A binder at this site on bacterial RNA 2',3'-cyclic phosphodiesterase faced a mixed surface, with positively charged arginines and lysines set among aromatic and aliphatic side chains. Every structure and effect on binding described here was predicted by computation, not measured.

Target sequence: MIRSFLAIELPEAIRRKIEEVQKDLRISHADVRWVNPENIHLTLKFFGNIDEARIDPIVKSLEGTIGATSPFSLLIRGMGSFPHLKKPRVIWMGLQEGKQDLVALQRQIDGELKKIGLEPEGRDFHPHLTLGRVKSNRAIDELIGRMERYREEGFGDFRVERIVLFKSDLKPSGPIYTRMREMWLGGL

Starting minibinder, 63 residues in four helices: MFNEDFFNALFNYFYRRNQSEEESREEAKLLYNFFFNGSEEGDKLYDKYVDDEELQWILASFI

Predicted starting complex, target first:
């Protein structure tokens, strides 16, 4: 049994921009556990614990659909928080340009996986990038004030050219992600 | 305003792990309260599960 998920990796330029924004938000001195930029990705599907023998069937089910999808650009834009802007617990960046292409691809992936007995998600897909988790209300008003500066900010764009199937190993030191398979858009 | 769908998603997450309705309700209540009000106990619970991709996938549904 392995823990597995599908995701889009971020290019180095976007990771550096995220790191710059995290450093700026740290000036608030809020009590935040920041996500390591190297670990930030766009998750498309979480499989949970699956038999490793299912990896090849999953890849084979998706190759045609992913290969037939033209590469597209995603614009990372806007900042928000969950559950509320005034009570942030999860700080996130949103998507704008290309979000509809991403949502459409995710739905096609769900459709293909259903054909091999993997039930589609019953919940809406809301793609975003998690930057950090707020642990307490220390300096929360200063944090909120700094986040407001980014509400409509653009953080860069990149082309989505491949989908990666990851293995996740949860260690005391944090998750370790291993690329199991790569599937390229526009590869027919 | 109480978000029943979010609470139920948390309950089901914990129920898959402990198979106990009582424990799952208490953990879901604690984590729900952490997200909306903050608490040291809720933060400790969240720290235990924060690296679990399943929990992060659930949270993503409510962004």
């Amino acid at each position: 049994m392995i823990r597995s998920f599908l995701a889009i990796e971020l290019p180095e330029a976007i990771r550096r921009k995220i790191e710059e924004v995290q450093k700026d938000l740290r000036i608030s001195h809020a009590d935040v556990r920041w996500v390591n930029p190297e670990n930030i990705h766009l998750t498309l599907k979480f499989f949970g614990n699956i038999d490793e023998a299912r990896i090849d069937p999953i890849v084979k089910s998706l190759e045609g659909t992913i290969g037939a999808t033209s590469p597209f650009s995603l614009l990372i834009r806007g900042m928000g928080s969950f559950p509320h802007l005034k009570k942030p617990r999860v700080i996130w960046m949103g998507l704008q340009e290309g979000k509809q292409d991403l949502v459409a691809l995710q739905r096609q992936i769900d459709g293909e996986l259903k054909k091999i007995g993997l039930e589609p998600e019953g919940r809406d897909f809301h793609p975003h990038l998690t930057l950090g988790r707020v642990k307490s209300n220390r300096a929360i008003d200063e944090l909120i004030g700094r986040m407001e500066r980014y509400r409509e900010e653009g953080f860069g764009d990149f082309r989505v050219e491949r989908i990666v199937l990851f293995k996740s190993d949860l260690k005391p030191s944090g998750p370790i992600y291993t690329r199991m398979r790569e599937m390229w858009l526009g590869g027919l | 305003m109480f978000n029943e769908d979010f609470f139920n998603a948390l309950f089901n997450y914990f129920y898959r792990r402990n198979q106990s309705e009582e424990e799952s309700r208490e953990e879901a209540k604690l984590l729900y309260n952490f997200f909306f009000n903050g608490s040291e106990e809720g933060d400790k619970l969240y720290d235990k599960y924060v690296d679990d991709e399943e929990l992060q996938w659930i949270l993503a549904s409510f962004i």

Each round applied script-chosen mutations to the incumbent, the best binder so far.

## Round 1

D47E, D52M and E53D were expected to leave affinity about unchanged and were not kept. In a shifted pose, binder E47 retained salt bridges to target R33 and R133 but lost K135. Binder M52 and D53 both gave up target R3, the former meeting V35 and T130, the latter hydrogen-bonding to H41. Gains may have offset losses.

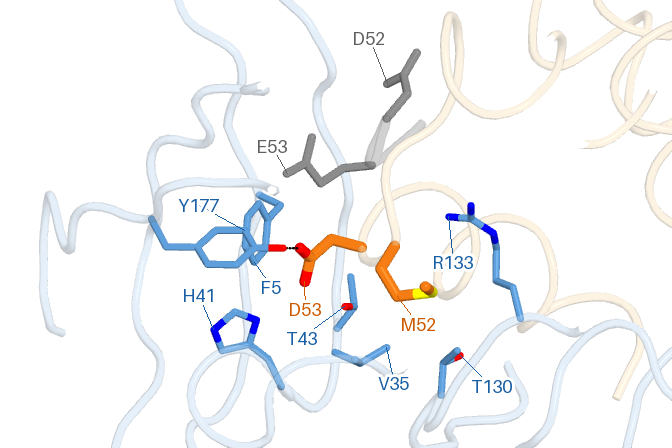
E53D and D52M, with old side chains gray, new ones orange, and target residues including V35, H41 and Y177 blue. Throughout, dashed lines are the polar contacts of just the one model drawn; only those that persist from model to model count as bonds in the text.

## Round 2

F35Q, D52R and E54Y were expected to reduce affinity sharply. The variant could not be placed reliably. Plausibly, binder Q35 was a poor substitute for a ring against target F82, while binder R52 turned a salt bridge with target R3 into repulsion.

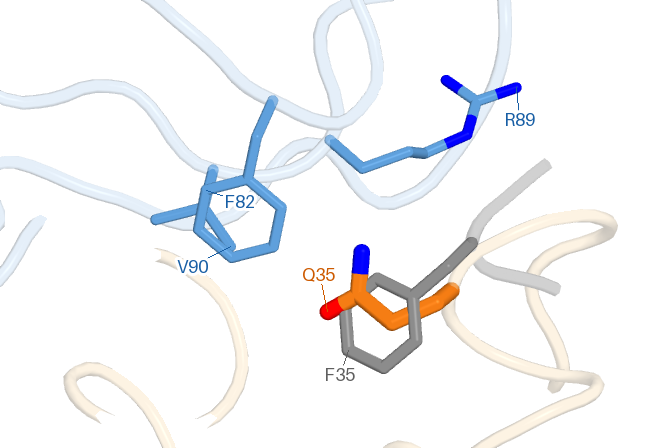
F35Q beside target F82, R89 and V90.

## Round 3

Reduced affinity was predicted for Y46L, E54R and A60E. Binder Y46 had rested against target R133, and binder E54 against target F46, but an uncertain pose left the cause unresolved.

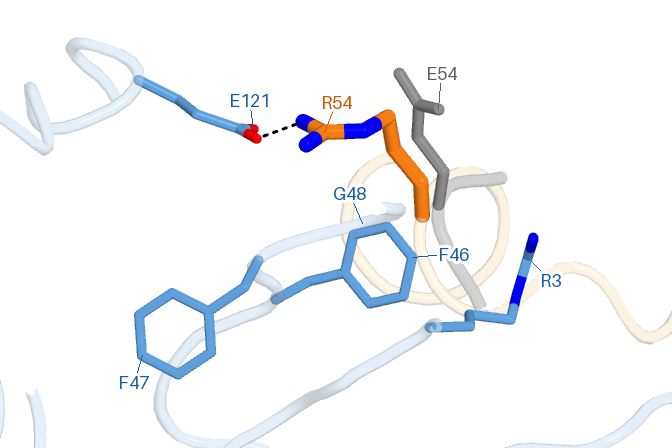
E54R with target R3, F46 and E121.

## Round 4

D43E, V50S and D51M were expected to enhance affinity greatly, and this variant became the incumbent. On helix 3, binder M51 replaced a salt bridge to target R33 with packing against R33 and L170. Binder E43 moved from target K135 to S136, and binder S50 only grazed target R33 and R133. Methionine may have suited the leucine and the arginine's aliphatic stem, though no mutation was tested alone.

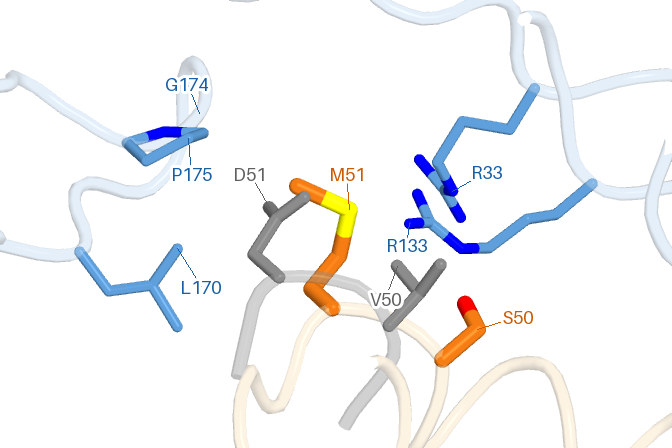
D51M and V50S near target R33, R133 and L170.

## Round 5

F6V, I58M and S61Q brought a predicted gain in affinity and were carried forward. Binder V6 made less contact with target F82, binder Q61 lay against target R123 where serine had hydrogen-bonded, and binder M58 had no steady partner. The benefit may have been indirect, since the backbone of binder G38 gained a hydrogen bond to target N137 and binder W57 met target K45.

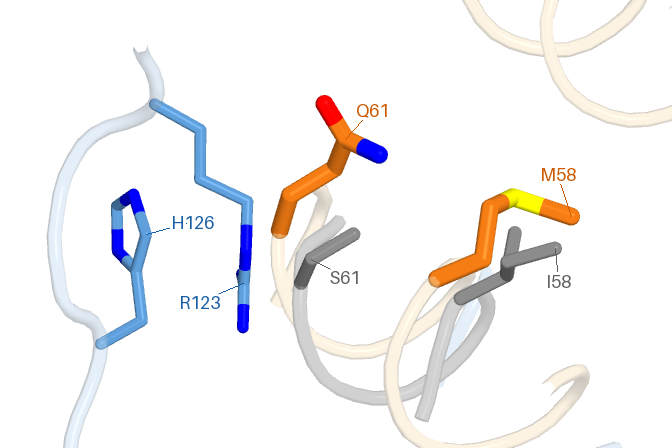
S61Q and I58M with target R123 and H126.

## Round 6

With F35L, Y49V and Q56E, expected affinity hardly moved, so the incumbent stood. The smaller binder L35 kept target F82 and R89 but lost P83. Binder E56 turned a hydrogen bond with target R133 into a salt bridge and also bonded to T130, without net benefit. Binder position 49 stayed off the interface.

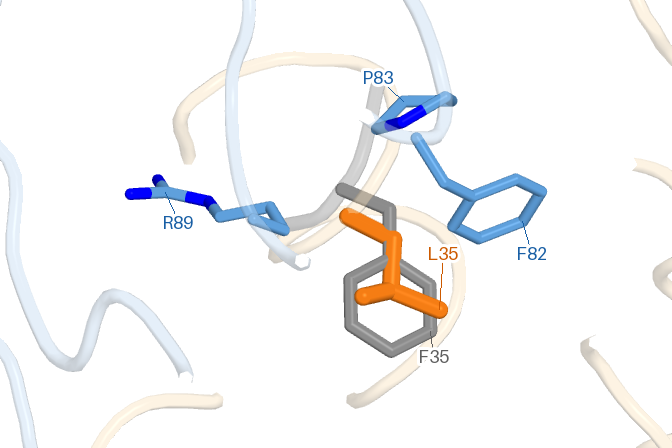
F35L against target F82, P83 and R89.

## Round 7

F35L, Q56E and Q61A were expected to have little effect on affinity and were set aside. Binder L35 and E56 behaved much as before. Binder A61 still touched target R123 and added a backbone hydrogen bond to H126, suggesting that a long side chain was dispensable there.

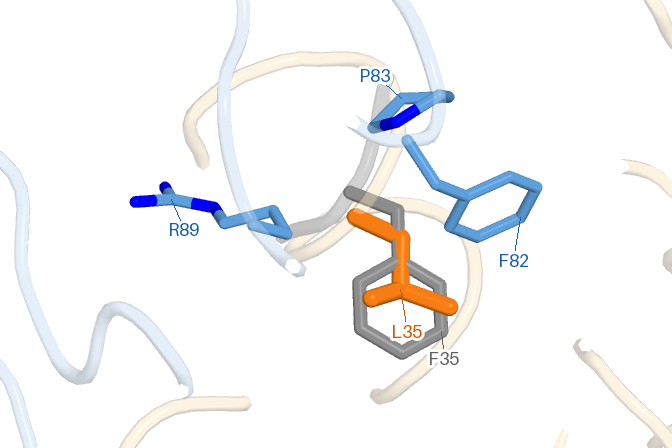
F35L alongside target F82, P83 and R89.

## Round 8

Together, F35L, Y46F and L55F were expected to enhance affinity, giving a new incumbent. Binder F46 stayed against target R133 without its hydroxyl, binder F55 made no lasting target contact, and binder F36 and I63 gained contact with target F82. Because F35L had also appeared in two neutral rounds, the other mutations or the combination probably mattered, perhaps by adjusting helix packing.

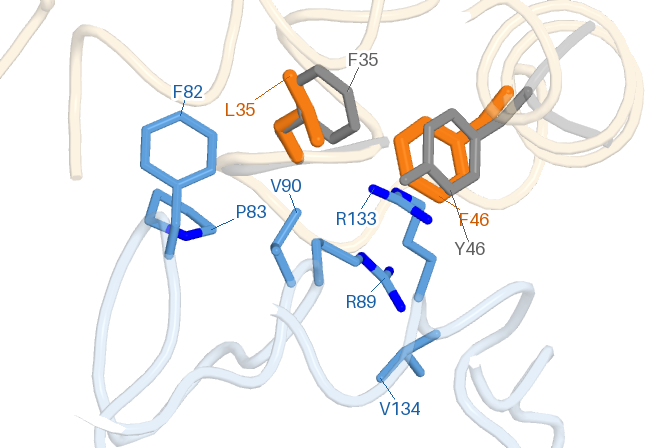
F35L and Y46F with target F82, R89 and R133.

## Round 9

A large drop in affinity was predicted for D5A, F34H and F62Y. Binder H34 lost the backbone hydrogen bond to target R89 and the contact with K135, while binder Y62 scarcely reached target F82. Binder position 5 lay outside the interface, so the more polar rings were the likelier causes.

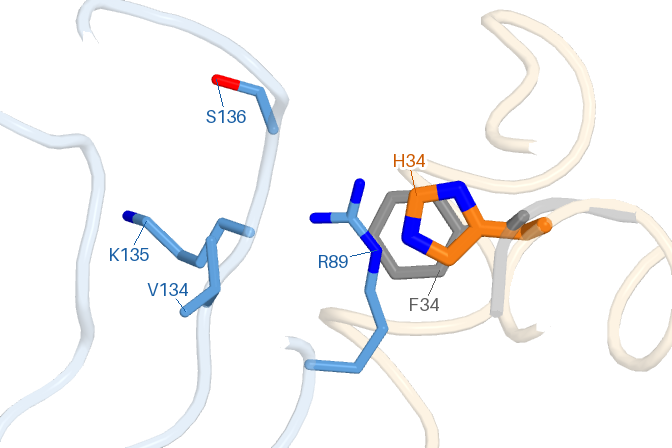
F34H near target R89 and K135.

## Round 10

E54I, A60G and F62W were expected to reduce affinity severely. The binder took a different pose, in which I54 no longer met target F46 and W62 no longer met target F82. Tryptophan may have been too bulky, and glycine may have loosened helix 4.

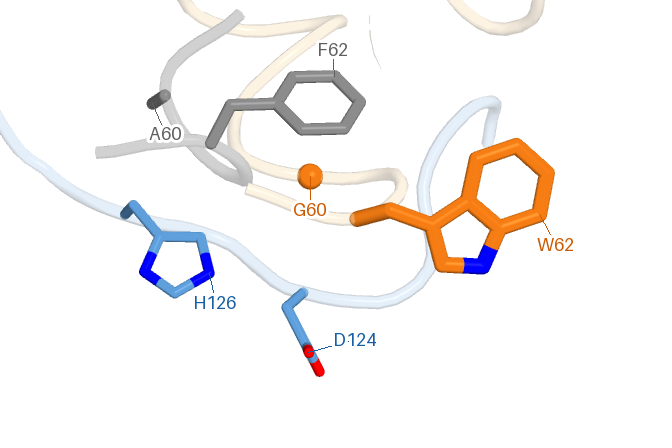
A60G and F62W near target D124 and H126, with the old binder overlaid on the new pose.

## Round 11

Predicted affinity fell steeply with V6N, G38K and E54D. Binder N6 left target F82 to hydrogen-bond with R123, and binder D54 left target F46 for a salt bridge with R3. As the pose shifted, binder positions 34 and 38 lost their backbone bonds to target R89 and N137. The new polar pairs apparently could not compensate.

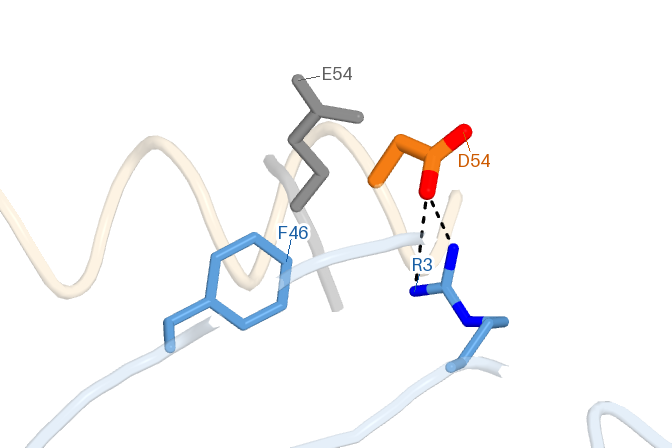
E54D with target R3 and F46.

## Round 12

L35F, E43N and F46P were expected to reduce affinity greatly. Binder F35 kept leucine's partners, but binder N43 only brushed target S136 and binder P46 lost target R133. Proline, lacking a backbone amide hydrogen, may have distorted helix 3.

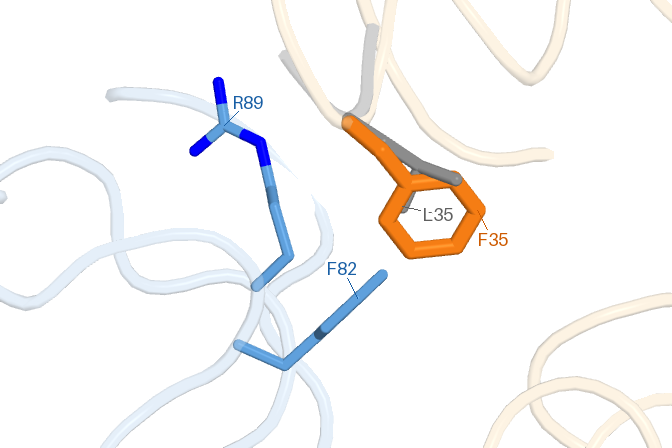
L35F beside target F82 and R89.

## Round 13

For F34Q, D47W and E53L, the prediction was much weaker binding. Binder Q34 hydrogen-bonded to target R89 but lost the ring's packing. Removing the binder's acids at 47 and 53 cost salt bridges to target R33 and R3 and hydrogen bonds to S168 and Y177. Nonpolar contact seemed a poor replacement.

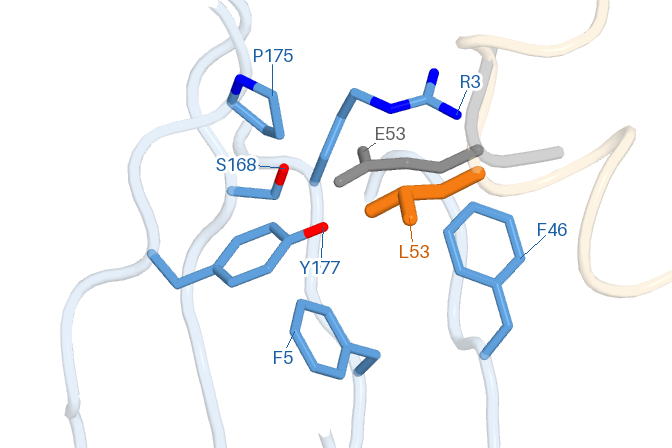
E53L among target R3, F5, F46, S168 and Y177.

## Round 14

F34L, D52Y and F62Q were expected to cut affinity heavily. No dependable pose emerged. The mutations removed a ring lying against target R89 and K135, an acid paired with target R3, and a ring against target F82, any of which could have mattered.

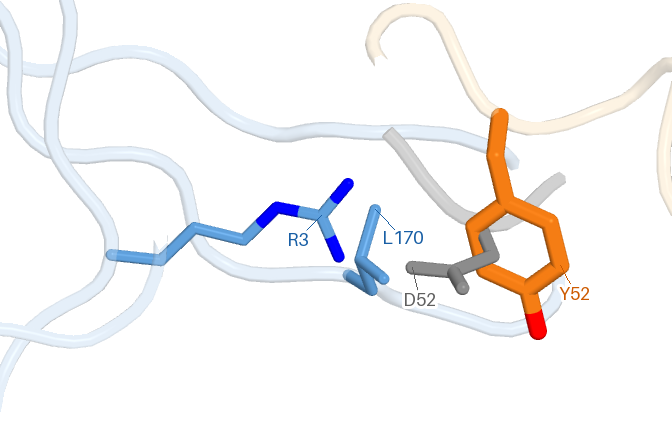
D52Y near target R3 and L170.

## Round 15

D5N, F34L and E54L gave far lower predicted affinity. The binder's placement was again uncertain. Sharing F34L with the previous round suggested, without proving, that leucine could not replace a flat ring along target R89 and K135.

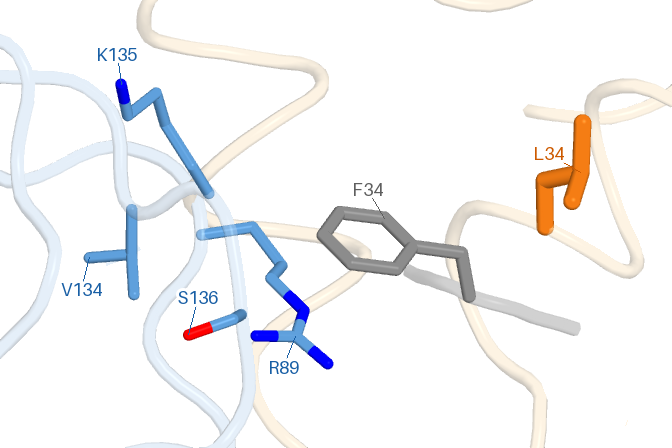
F34L near target R89 and K135, with the variant overlaid on the earlier design's pose.

## Round 16

Affinity was expected to fall sharply with V6T, Q61A and F62I. In a different pose, binder T6 and I62 both lost target F82, and binder A61 met target H126 instead of R123. Since Q61A had been tolerated in round 7, disrupted packing around target F82 was the likelier explanation.

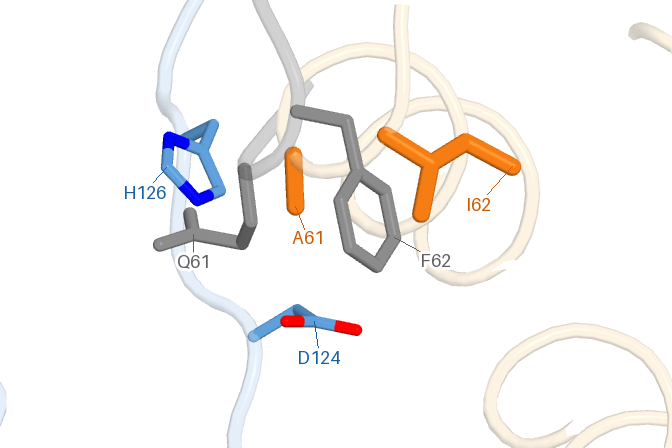
Q61A and F62I near target D124 and H126, with the old binder overlaid on the new pose.

## Round 17

E43N, S50F and M51Q were expected to reduce affinity. Binder F50 spread across target V35, V90 and R133, and binder N43 hydrogen-bonded to target R133 and K135. However, binder Q51 left target R33 for P175, binder E53 lost its salt bridge to target R3, and binder G38 lost target N137. The added bulk may have displaced more useful contacts.

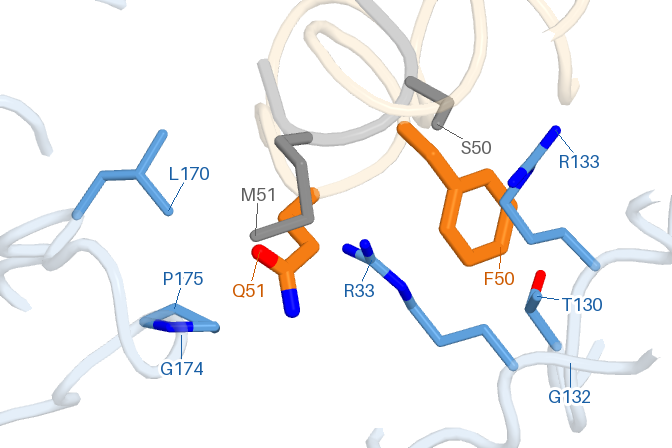
S50F and M51Q with target R33, R133 and P175.

## What the predictions favored

The round 8 design was best overall, with far higher expected affinity than the start. It carried F6V, F35L, D43E, Y46F, V50S, D51M, L55F, I58M and S61Q.

Final sequence: MFNEDVFNALFNYFYRRNQSEEESREEAKLLYNFLFNGSEEGEKLFDKYSMDEEFQWMLAQFI

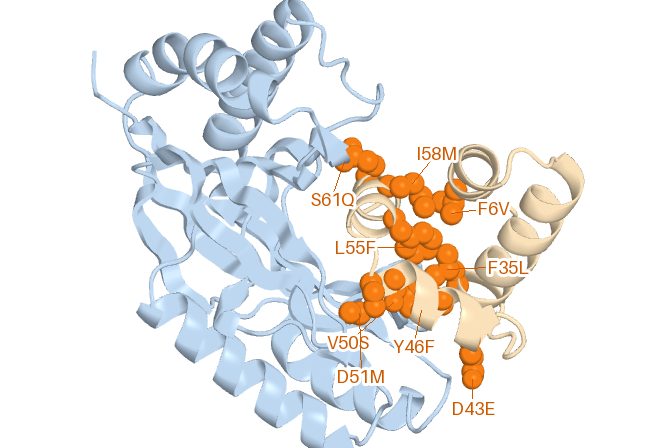
The final complex, with the target pale blue, the binder pale orange, and side chains differing from the start as orange spheres.

The predictions favored a nonpolar cluster around target F82, supplied by binder V6, L35, F36, L59, F62 and I63. Other binder aromatics lay along basic side chains: F34 on target R89 and K135, F46 on target R133, and W57 on target K45. Binder acids met the charge, with D47 paired to target R33, and D52 and E53 to target R3. Methionine at binder position 51 beside a small residue at 50 was also favored, as was glycine at 38, its backbone bonded to target N137.

Because mutations came in groups, these preferences remained inferences. Still, every variant that replaced binder F34, F62 or E54 had lower predicted affinity. The predictions also argued against proline in helix 3, and against trading the acids at binder positions 47 and 53 for nonpolar bulk.